Substitutions in a minibinder against a Parabacteroides LytTR-family transcriptional regulator

Target, possibly a single domain of the regulator: MNTKSESICHVKDGLFIRQKDFFRKYLYTDIQWIEVDGSYCEIHLMQGTKIIIIHSLTEMEQKLPSTIFVRIHRSYIVNMHKVDAFIGNILYVEKKQLPVSCPYSQQVSACFDILEETKSPFKYRKRKNKKDIPSTKEDNFHN

Starting binder, 75 residues: EEELTEEEQEEFAEMMKEMVKNGVTIIFMDDQPETVKDLLEEAEEDEEVYRRLMRKVRRHRRALRRLYRRFRRSQ

The predicted pose of the binder on its target:
Amino acid sequence: MNTKSESICHVKDGLFIRQKDFFRKYLYTDIQWIEVDGSYCEIHLMQGTKIIIIHSLTEMEQKLPSTIFVRIHRSYIVNMHKVDAFIGNILYVEKKQLPVSCPYSQQVSACFDILEETKSPFKYRKRKNKKDIPSTKEDNFHN
Amino acid sequence: EEELTEEEQEEFAEMMKEMVKNGVTIIFMDDQPETVKDLLEEAEEDEEVYRRLMRKVRRHRRALRRLYRRFRRSQ
């Protein structure tokens, strides 16, 4: 088929939720994770606040950008930009530990850029004495 | 098909008021999203809003009881 020709502004930094007579914007940067409990869902926002939504998840999940939010578990959809650390199949968002279930493991691990040391063919033994700690690191990263 | 008694209606209203007073934002998404806070405030002056709120409560009573139980454990 032929082409398309769309140049429509699409607001991509948040989700609007209707509240009576107006729609309130919730920035994706304010959303940390979403917990699904068969009867409702909890949207966990920055600073420990949350919004409870009763009886509607299907459209919300479809509208959430997959470049930001990834389902990691039947009960959890996570803003992957808020993950602070991971070990095994556990993601950390601040103090919250969020389990990754097996069906989601591969796609979740593919979300991250990981720096790992490349081992030399001439391996060092254990640490030799003497420290020689390079000091070129860190604060340039803006943690 | 079970109706809410007046006692149950009062019980759910108190549960929702307590959660709202403690900063919990709750949104019913049926048809048009409405917050519990707005519904409770409007229901004080409008019987039709009160009846709409109680229909939502009846439809979601198990979810509300489960939500309230979790809220109480976190207090």

The site centres on a hydrophobic target strand, Ile51 to Ile54. The binder's strand, Thr25 to Phe28, and the following Met29 pair with it through backbone hydrogen bonds. On one side, binder Pro33, Thr35 and Glu42 meet target Arg18, Gln19 and Lys20. On the other, binder helix 4 reaches target Tyr40 and the acidic Glu35, Asp37 and Glu42. All structures and outcomes here come from computation, and none has been measured.

Candidate 1. Binder Met29 to Pro is expected to hurt badly. In the loop just past the strand, methionine rests against target Ile53 and Ser56 and forms a backbone hydrogen bond with Ile54. With proline, no reliable complex is predicted. Its rigid ring and missing amide hydrogen may disrupt the strand pairing.

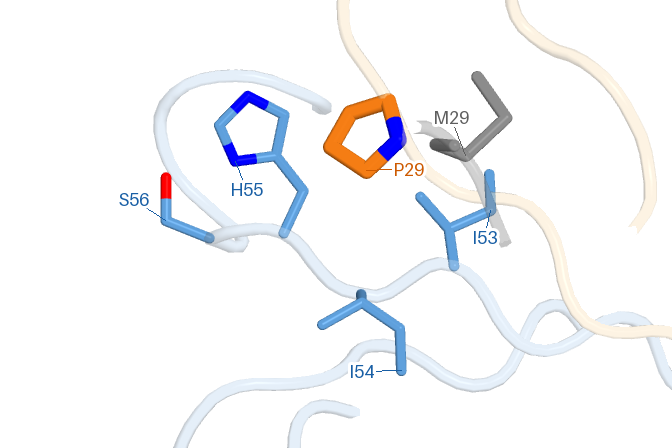
Met29 to Pro, with the old side chain gray, the new one orange and target Ile53, Ile54, His55 and Ser56 blue. The close-ups each come from a single predicted structure, whose polar contacts are dashed; a bond that most other predictions lack is treated as absent in the text.

Candidate 2. Changing binder Ala63 to Lys, in helix 4, is expected to hurt. Alanine only grazes target Ser39 and Tyr40, whereas lysine hydrogen-bonds to the serine and lies against the tyrosine. Partly burying a charge may cost more than these contacts return. The starting binder remains the working design.

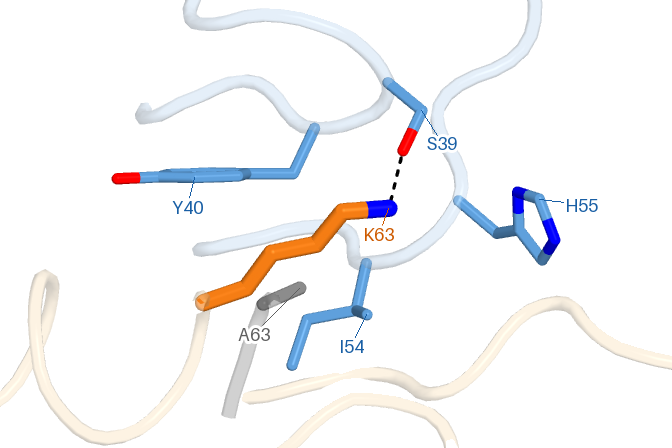
Ala63 to Lys beside target Ser39, Tyr40, Ile54 and His55.

Candidate 3. Binder Thr35 to Asn is expected to make little difference and is not kept. This loop residue's packing against target Gln19 fades to a light touch, while target His55 exchanges binder His60 for Met29 as a partner. Close packing at position 35 appears dispensable.

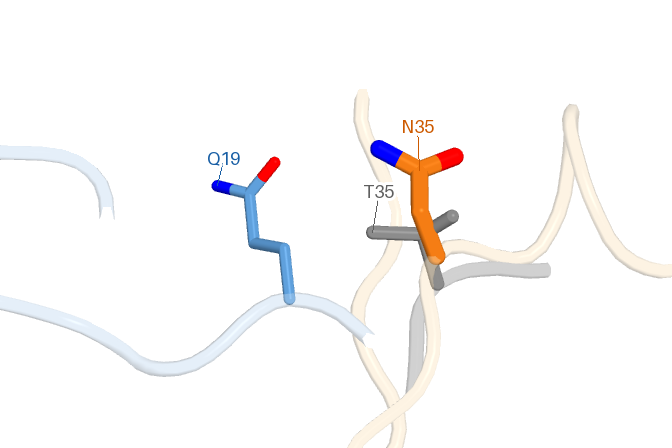
Thr35 to Asn beside target Gln19.

Candidate 4. Binder Ala63 to Leu is expected to help, and becomes the working design. Where alanine scarcely reaches the target, leucine packs against its Ser39, Tyr40 and Ile54. Given the lysine result, this patch seems to favor uncharged, hydrophobic bulk. Elsewhere, binder Gly23 gains a backbone hydrogen bond with target Lys50, while binder Ile26 leaves target Ile52 and binder Arg70 loses its salt bridge to target Asp37.

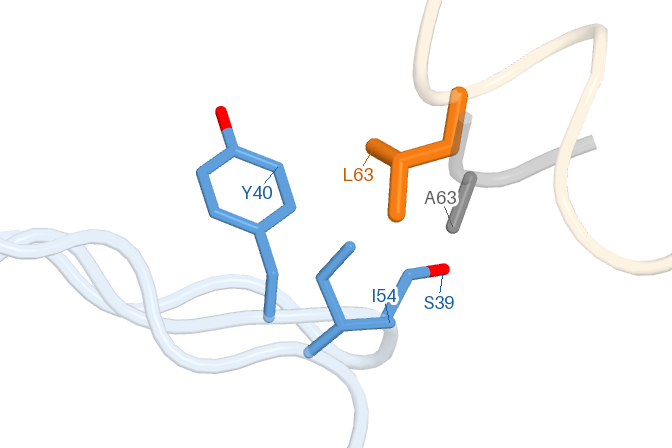
Ala63 to Leu with target Ser39, Tyr40 and Ile54.

Candidate 5. Together, binder Tyr50 to Arg and Phe71 to Trp are expected to help, and both carry forward. Position 50, in helix 3, has no stable target contact in either form. In helix 4, tryptophan brushes target Lys50, where phenylalanine had no lasting contact. Binder Leu64 gains packing against target Ile54, but binder Arg66 and Leu67 lose target Asp37 and Ile52, respectively. These shifts do not clearly explain the gain, and neither substitution can be credited alone.

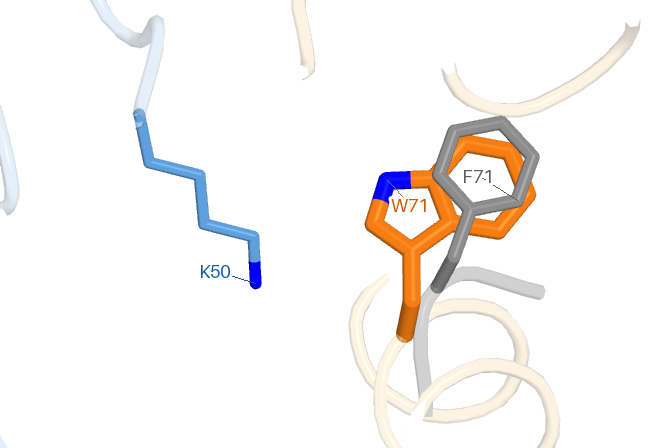
Phe71 to Trp near target Lys50.

Candidate 6. Pairing binder Phe28 to Tyr with Glu42 to Ile is expected to hurt greatly. Either ring at strand position 28 sits against target Ile54, but isoleucine in helix 2 removes the salt bridge to target Lys20. Binder Arg66 regains its bridge to target Asp37. The lost charge pair or a poorly accommodated tyrosine hydroxyl could be responsible; the two cannot be separated.

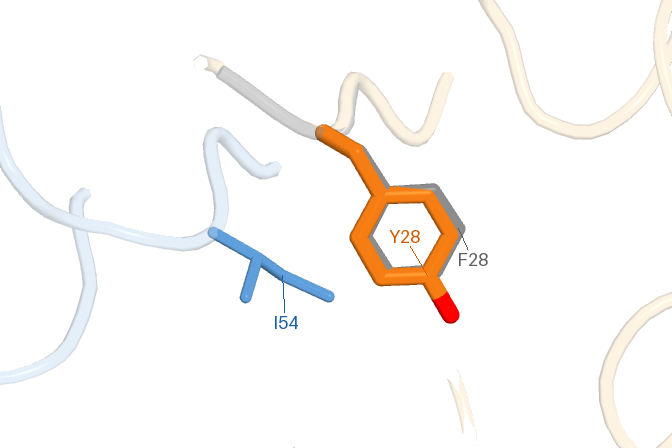
Phe28 to Tyr beside target Ile54.

Candidate 7. Binder Thr25 to Trp with Phe28 to Ile, both in the strand, is expected to hurt severely. In the working design, Thr25 makes backbone hydrogen bonds with target Lys50 and Ile52 and touches Ile51, while Phe28 covers target Ile54. The altered binder cannot be placed with confidence. Crowding by tryptophan and loss of the phenyl ring's packing are both plausible causes.

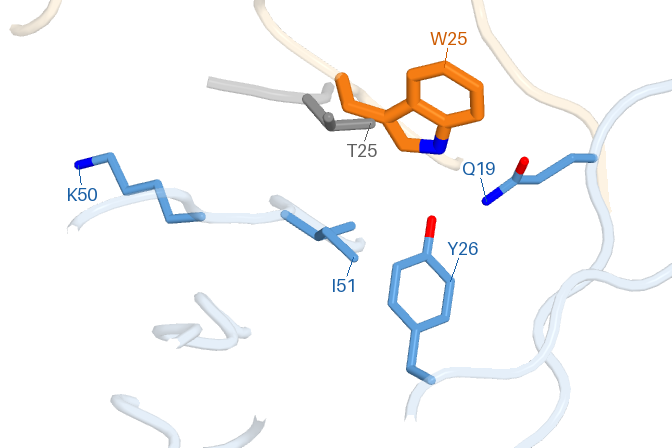
Thr25 to Trp with target Gln19, Tyr26, Lys50 and Ile51.

Candidate 8. No real change is expected from binder Val57 to Phe with Arg61 to Ser. These positions, in helices 3 and 4, make no persistent target contact before or after, although binder Leu64 slips off target Ile54. Neither substitution is retained.

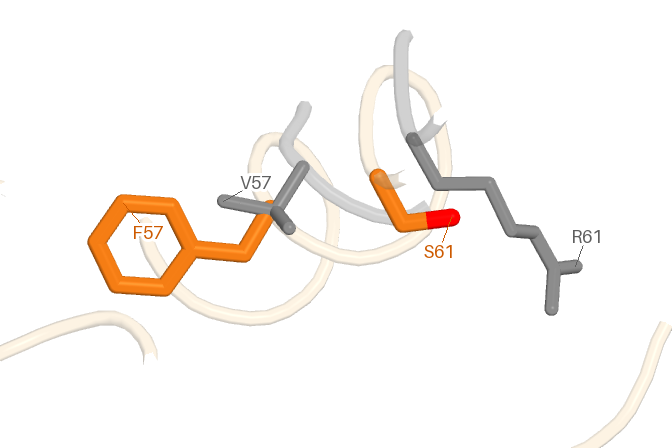
Val57 to Phe and Arg61 to Ser, with no target residue close enough to draw.

Candidate 9. Binder Met29 to Lys is expected to be neutral, so methionine stays. Lysine preserves both the packing against target Ile53 and the backbone bond to Ile54, while binder Ile27 shifts from target Gln19 to Ile53. Set beside proline, this suggests that the backbone matters more here than the side chain.

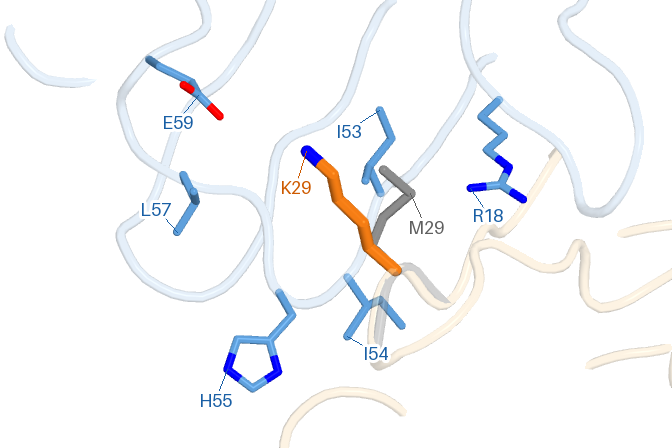
Met29 to Lys among target Arg18, Ile53, Ile54 and His55.

Candidate 10. Two binder loop substitutions, Gly23 to Asn and Glu34 to Phe, are together expected to hurt substantially. Position 23 trades its backbone hydrogen bond with target Lys50 for packing against Thr49. Position 34 goes from skimming target Lys20 to lying against it. Losing glycine's flexibility, or a negative charge near that lysine, might outweigh the added packing, but neither effect is isolated.

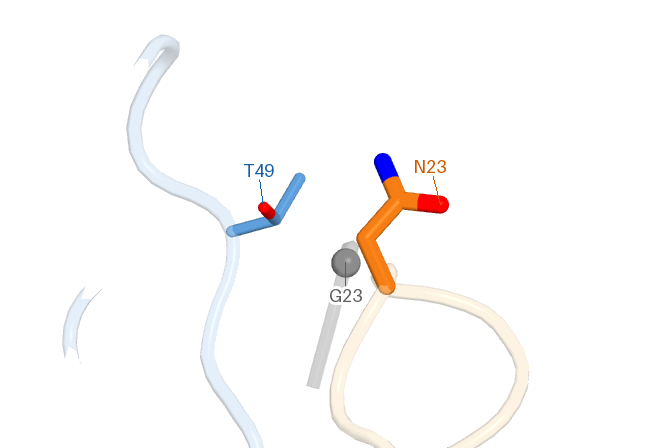
Gly23 to Asn beside target Thr49.

Candidate 11. Binder Thr35 to Val is expected to hurt a great deal. Valine is similar in shape and still contacts target Gln19. Binder Gly23 and Leu64 lose target Lys50 and Ile54, respectively, while binder Arg66 and Leu67 regain target Asp37 and Ile52. Since asparagine is tolerated with less packing, this loop position probably needs a polar group, though no target hydrogen bond shows why.

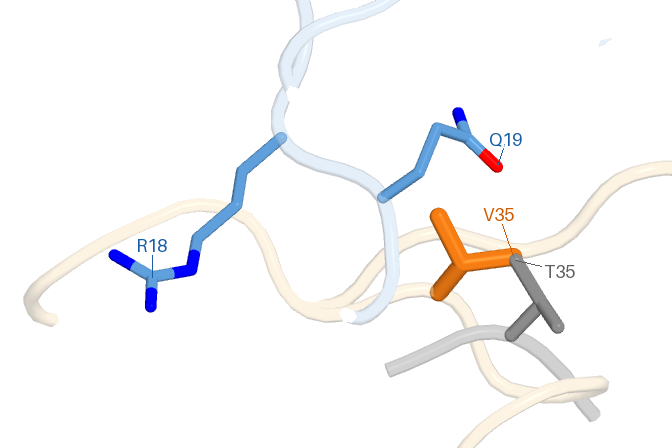
Thr35 to Val with target Arg18 and Gln19.

Candidate 12. Changing binder Met29 to Val is expected neither to help nor to hurt, and is set aside. Valine keeps the backbone bond to target Ile54 but gives up target Ile53, which binder Ile27 picks up. As with lysine, an intact backbone bond seems to be enough.

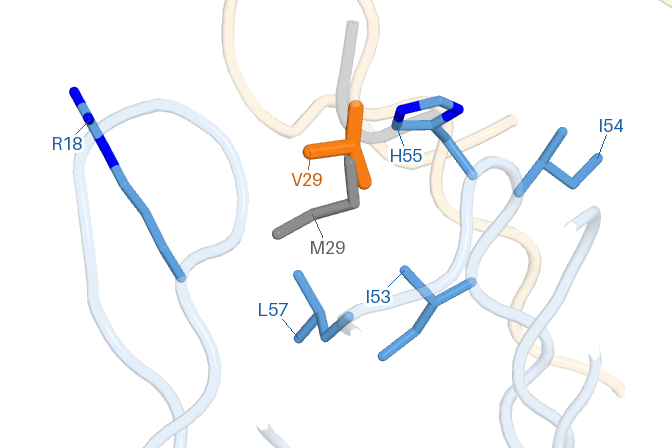
Met29 to Val among target Arg18, Ile53, Ile54 and His55.

Candidate 13. Binder Leu64 to Phe, in helix 4, is expected to help and joins the working design. Both side chains contact target Ile54. With phenylalanine, binder Met19 and Ile26 also settle against target Ile52, and binder Arg66 bridges to target Asp37, although binder Gly23 loses its bond to target Lys50. The larger ring may adjust the binder's core so that it fits the hydrophobic strand more closely.

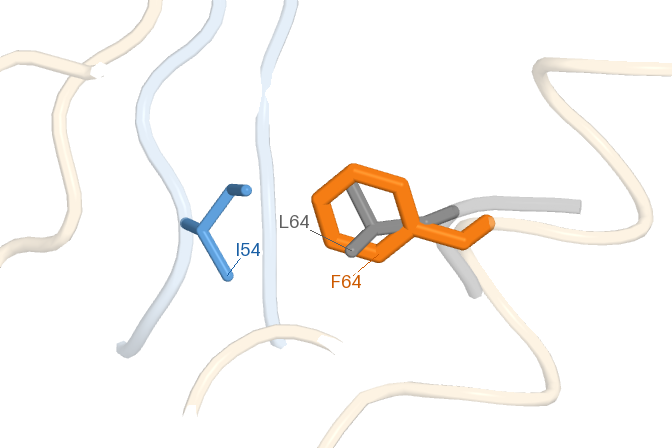
Leu64 to Phe beside target Ile54.

Candidate 14. In helix 3, binder Met54 to Phe is expected to hurt. Neither residue has a stable target contact, yet binder Met19 and Ile26 both leave target Ile52, while binder Gly23 recovers its bond to target Lys50. The effect is presumably indirect, perhaps through altered packing within the binder.

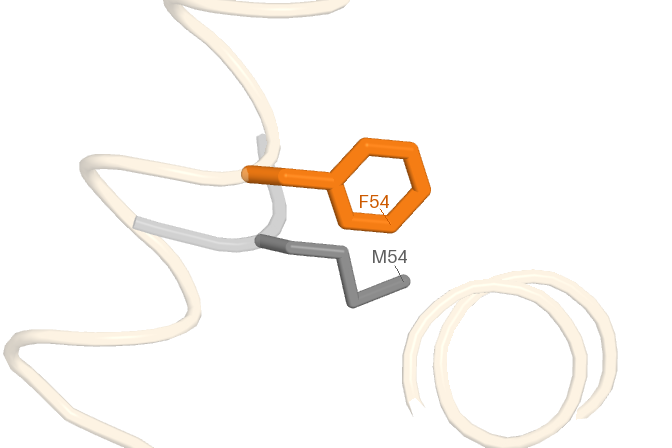
Met54 to Phe, with no target residue near enough to show.

Candidate 15. Binder Gln9 to Lys, in helix 1, is expected to hurt. The position does not engage the target in either form, but binder Met19 and Ile26 again lose target Ile52. That loss may account for the outcome, though the contacts do not reveal how the new charge causes it.

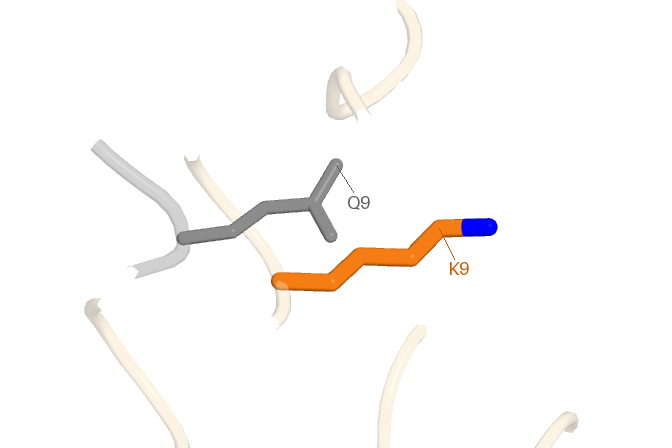
Gln9 to Lys, with no target residue within drawing range.

Candidate 16. Changing binder Ile27 to Gln, within the strand, is expected to hurt sharply. The backbone bonds to target Ile52 and Ile54 survive, but packing against target Gln19 and Ile51 gives way to a hydrogen bond with the backbone of Arg18. Binder Met19, Val24 and Thr35 also lose packing, while Met29, Leu63 and Leu67 gain some. The new polar bond seems a poor exchange for hydrophobic cover at the centre of the interface.

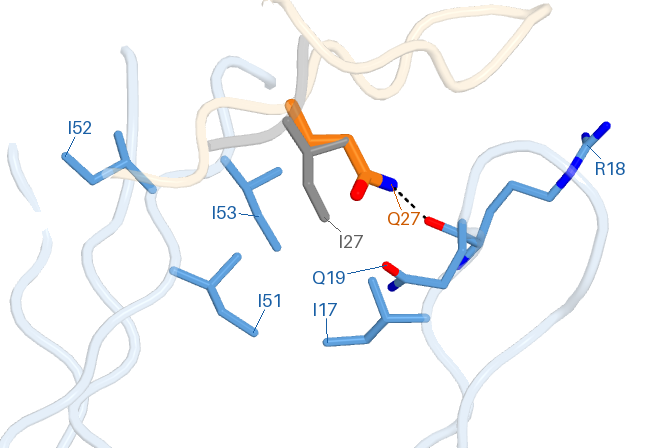
Ile27 to Gln among target Arg18, Gln19, Ile51, Ile52 and Ile53.

Candidate 17. Binder Val24 to Gln, in the loop before the strand, is expected to hurt considerably. Valine touches target Lys50 and Ile52, whereas glutamine keeps only Lys50. Binder Met19 also leaves target Ile52, although binder Leu67 reaches it, and binder Arg70 comes close to the like-charged target Lys50. Poorer hydrophobic packing and charge repulsion may both contribute.

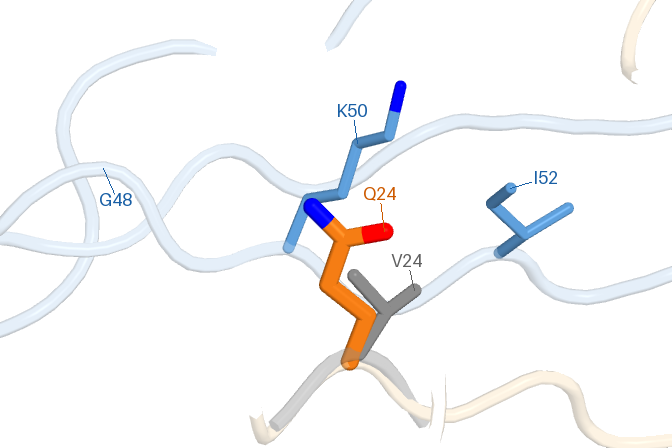
Val24 to Gln with target Gly48, Lys50 and Ile52.

The best design overall is candidate 13, which carries Tyr50 to Arg, Ala63 to Leu, Leu64 to Phe and Phe71 to Trp. It is predicted to be far better than the starting binder, and its interface is modelled with confidence.

Final binder: EEELTEEEQEEFAEMMKEMVKNGVTIIFMDDQPETVKDLLEEAEEDEEVRRRLMRKVRRHRRLFRRLYRRWRRSQ

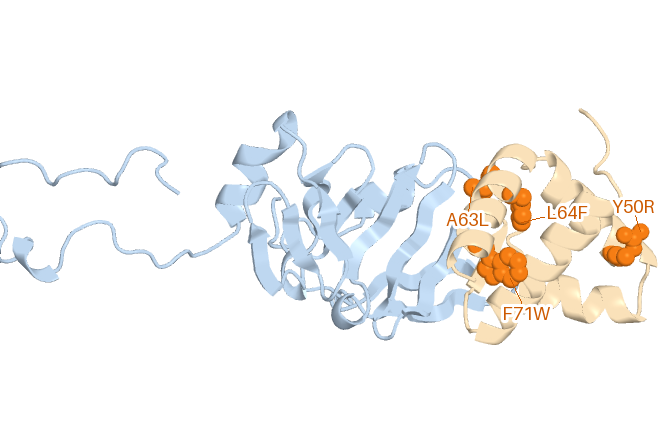
The whole final complex, with the target pale blue, the binder pale orange and the side chains that differ from the start as orange spheres.

The predictions favor a binder whose residues 25, 27 and 29 pair through their backbones with target Lys50, Ile52 and Ile54. Hydrophobic side chains surround this pairing: binder Val24 and Ile27 especially, supported by Met19, Ile26 and Phe28. In helix 4, they favor leucine at 63, against target Tyr40 and Ile54, and phenylalanine at 64, also against Ile54. Binder position 29 accepts methionine, lysine or valine, while 35 appears to need a small polar residue. At the edges, the favored design pairs binder Glu42 with target Lys20, and binder Arg66 and Arg70 with the target's acidic patch. Binder Arg50 and Trp71 are supported only as a pair.

The predictions argue against proline at binder position 29, glutamine at 24 or 27, valine at 35 and lysine at 63, and against the paired substitutions tried at 28 and 42, 25 and 28, and 23 and 34. They also disfavor lysine at 9 and phenylalanine at 54, which lie outside the interface yet coincide with lost packing on target Ile52.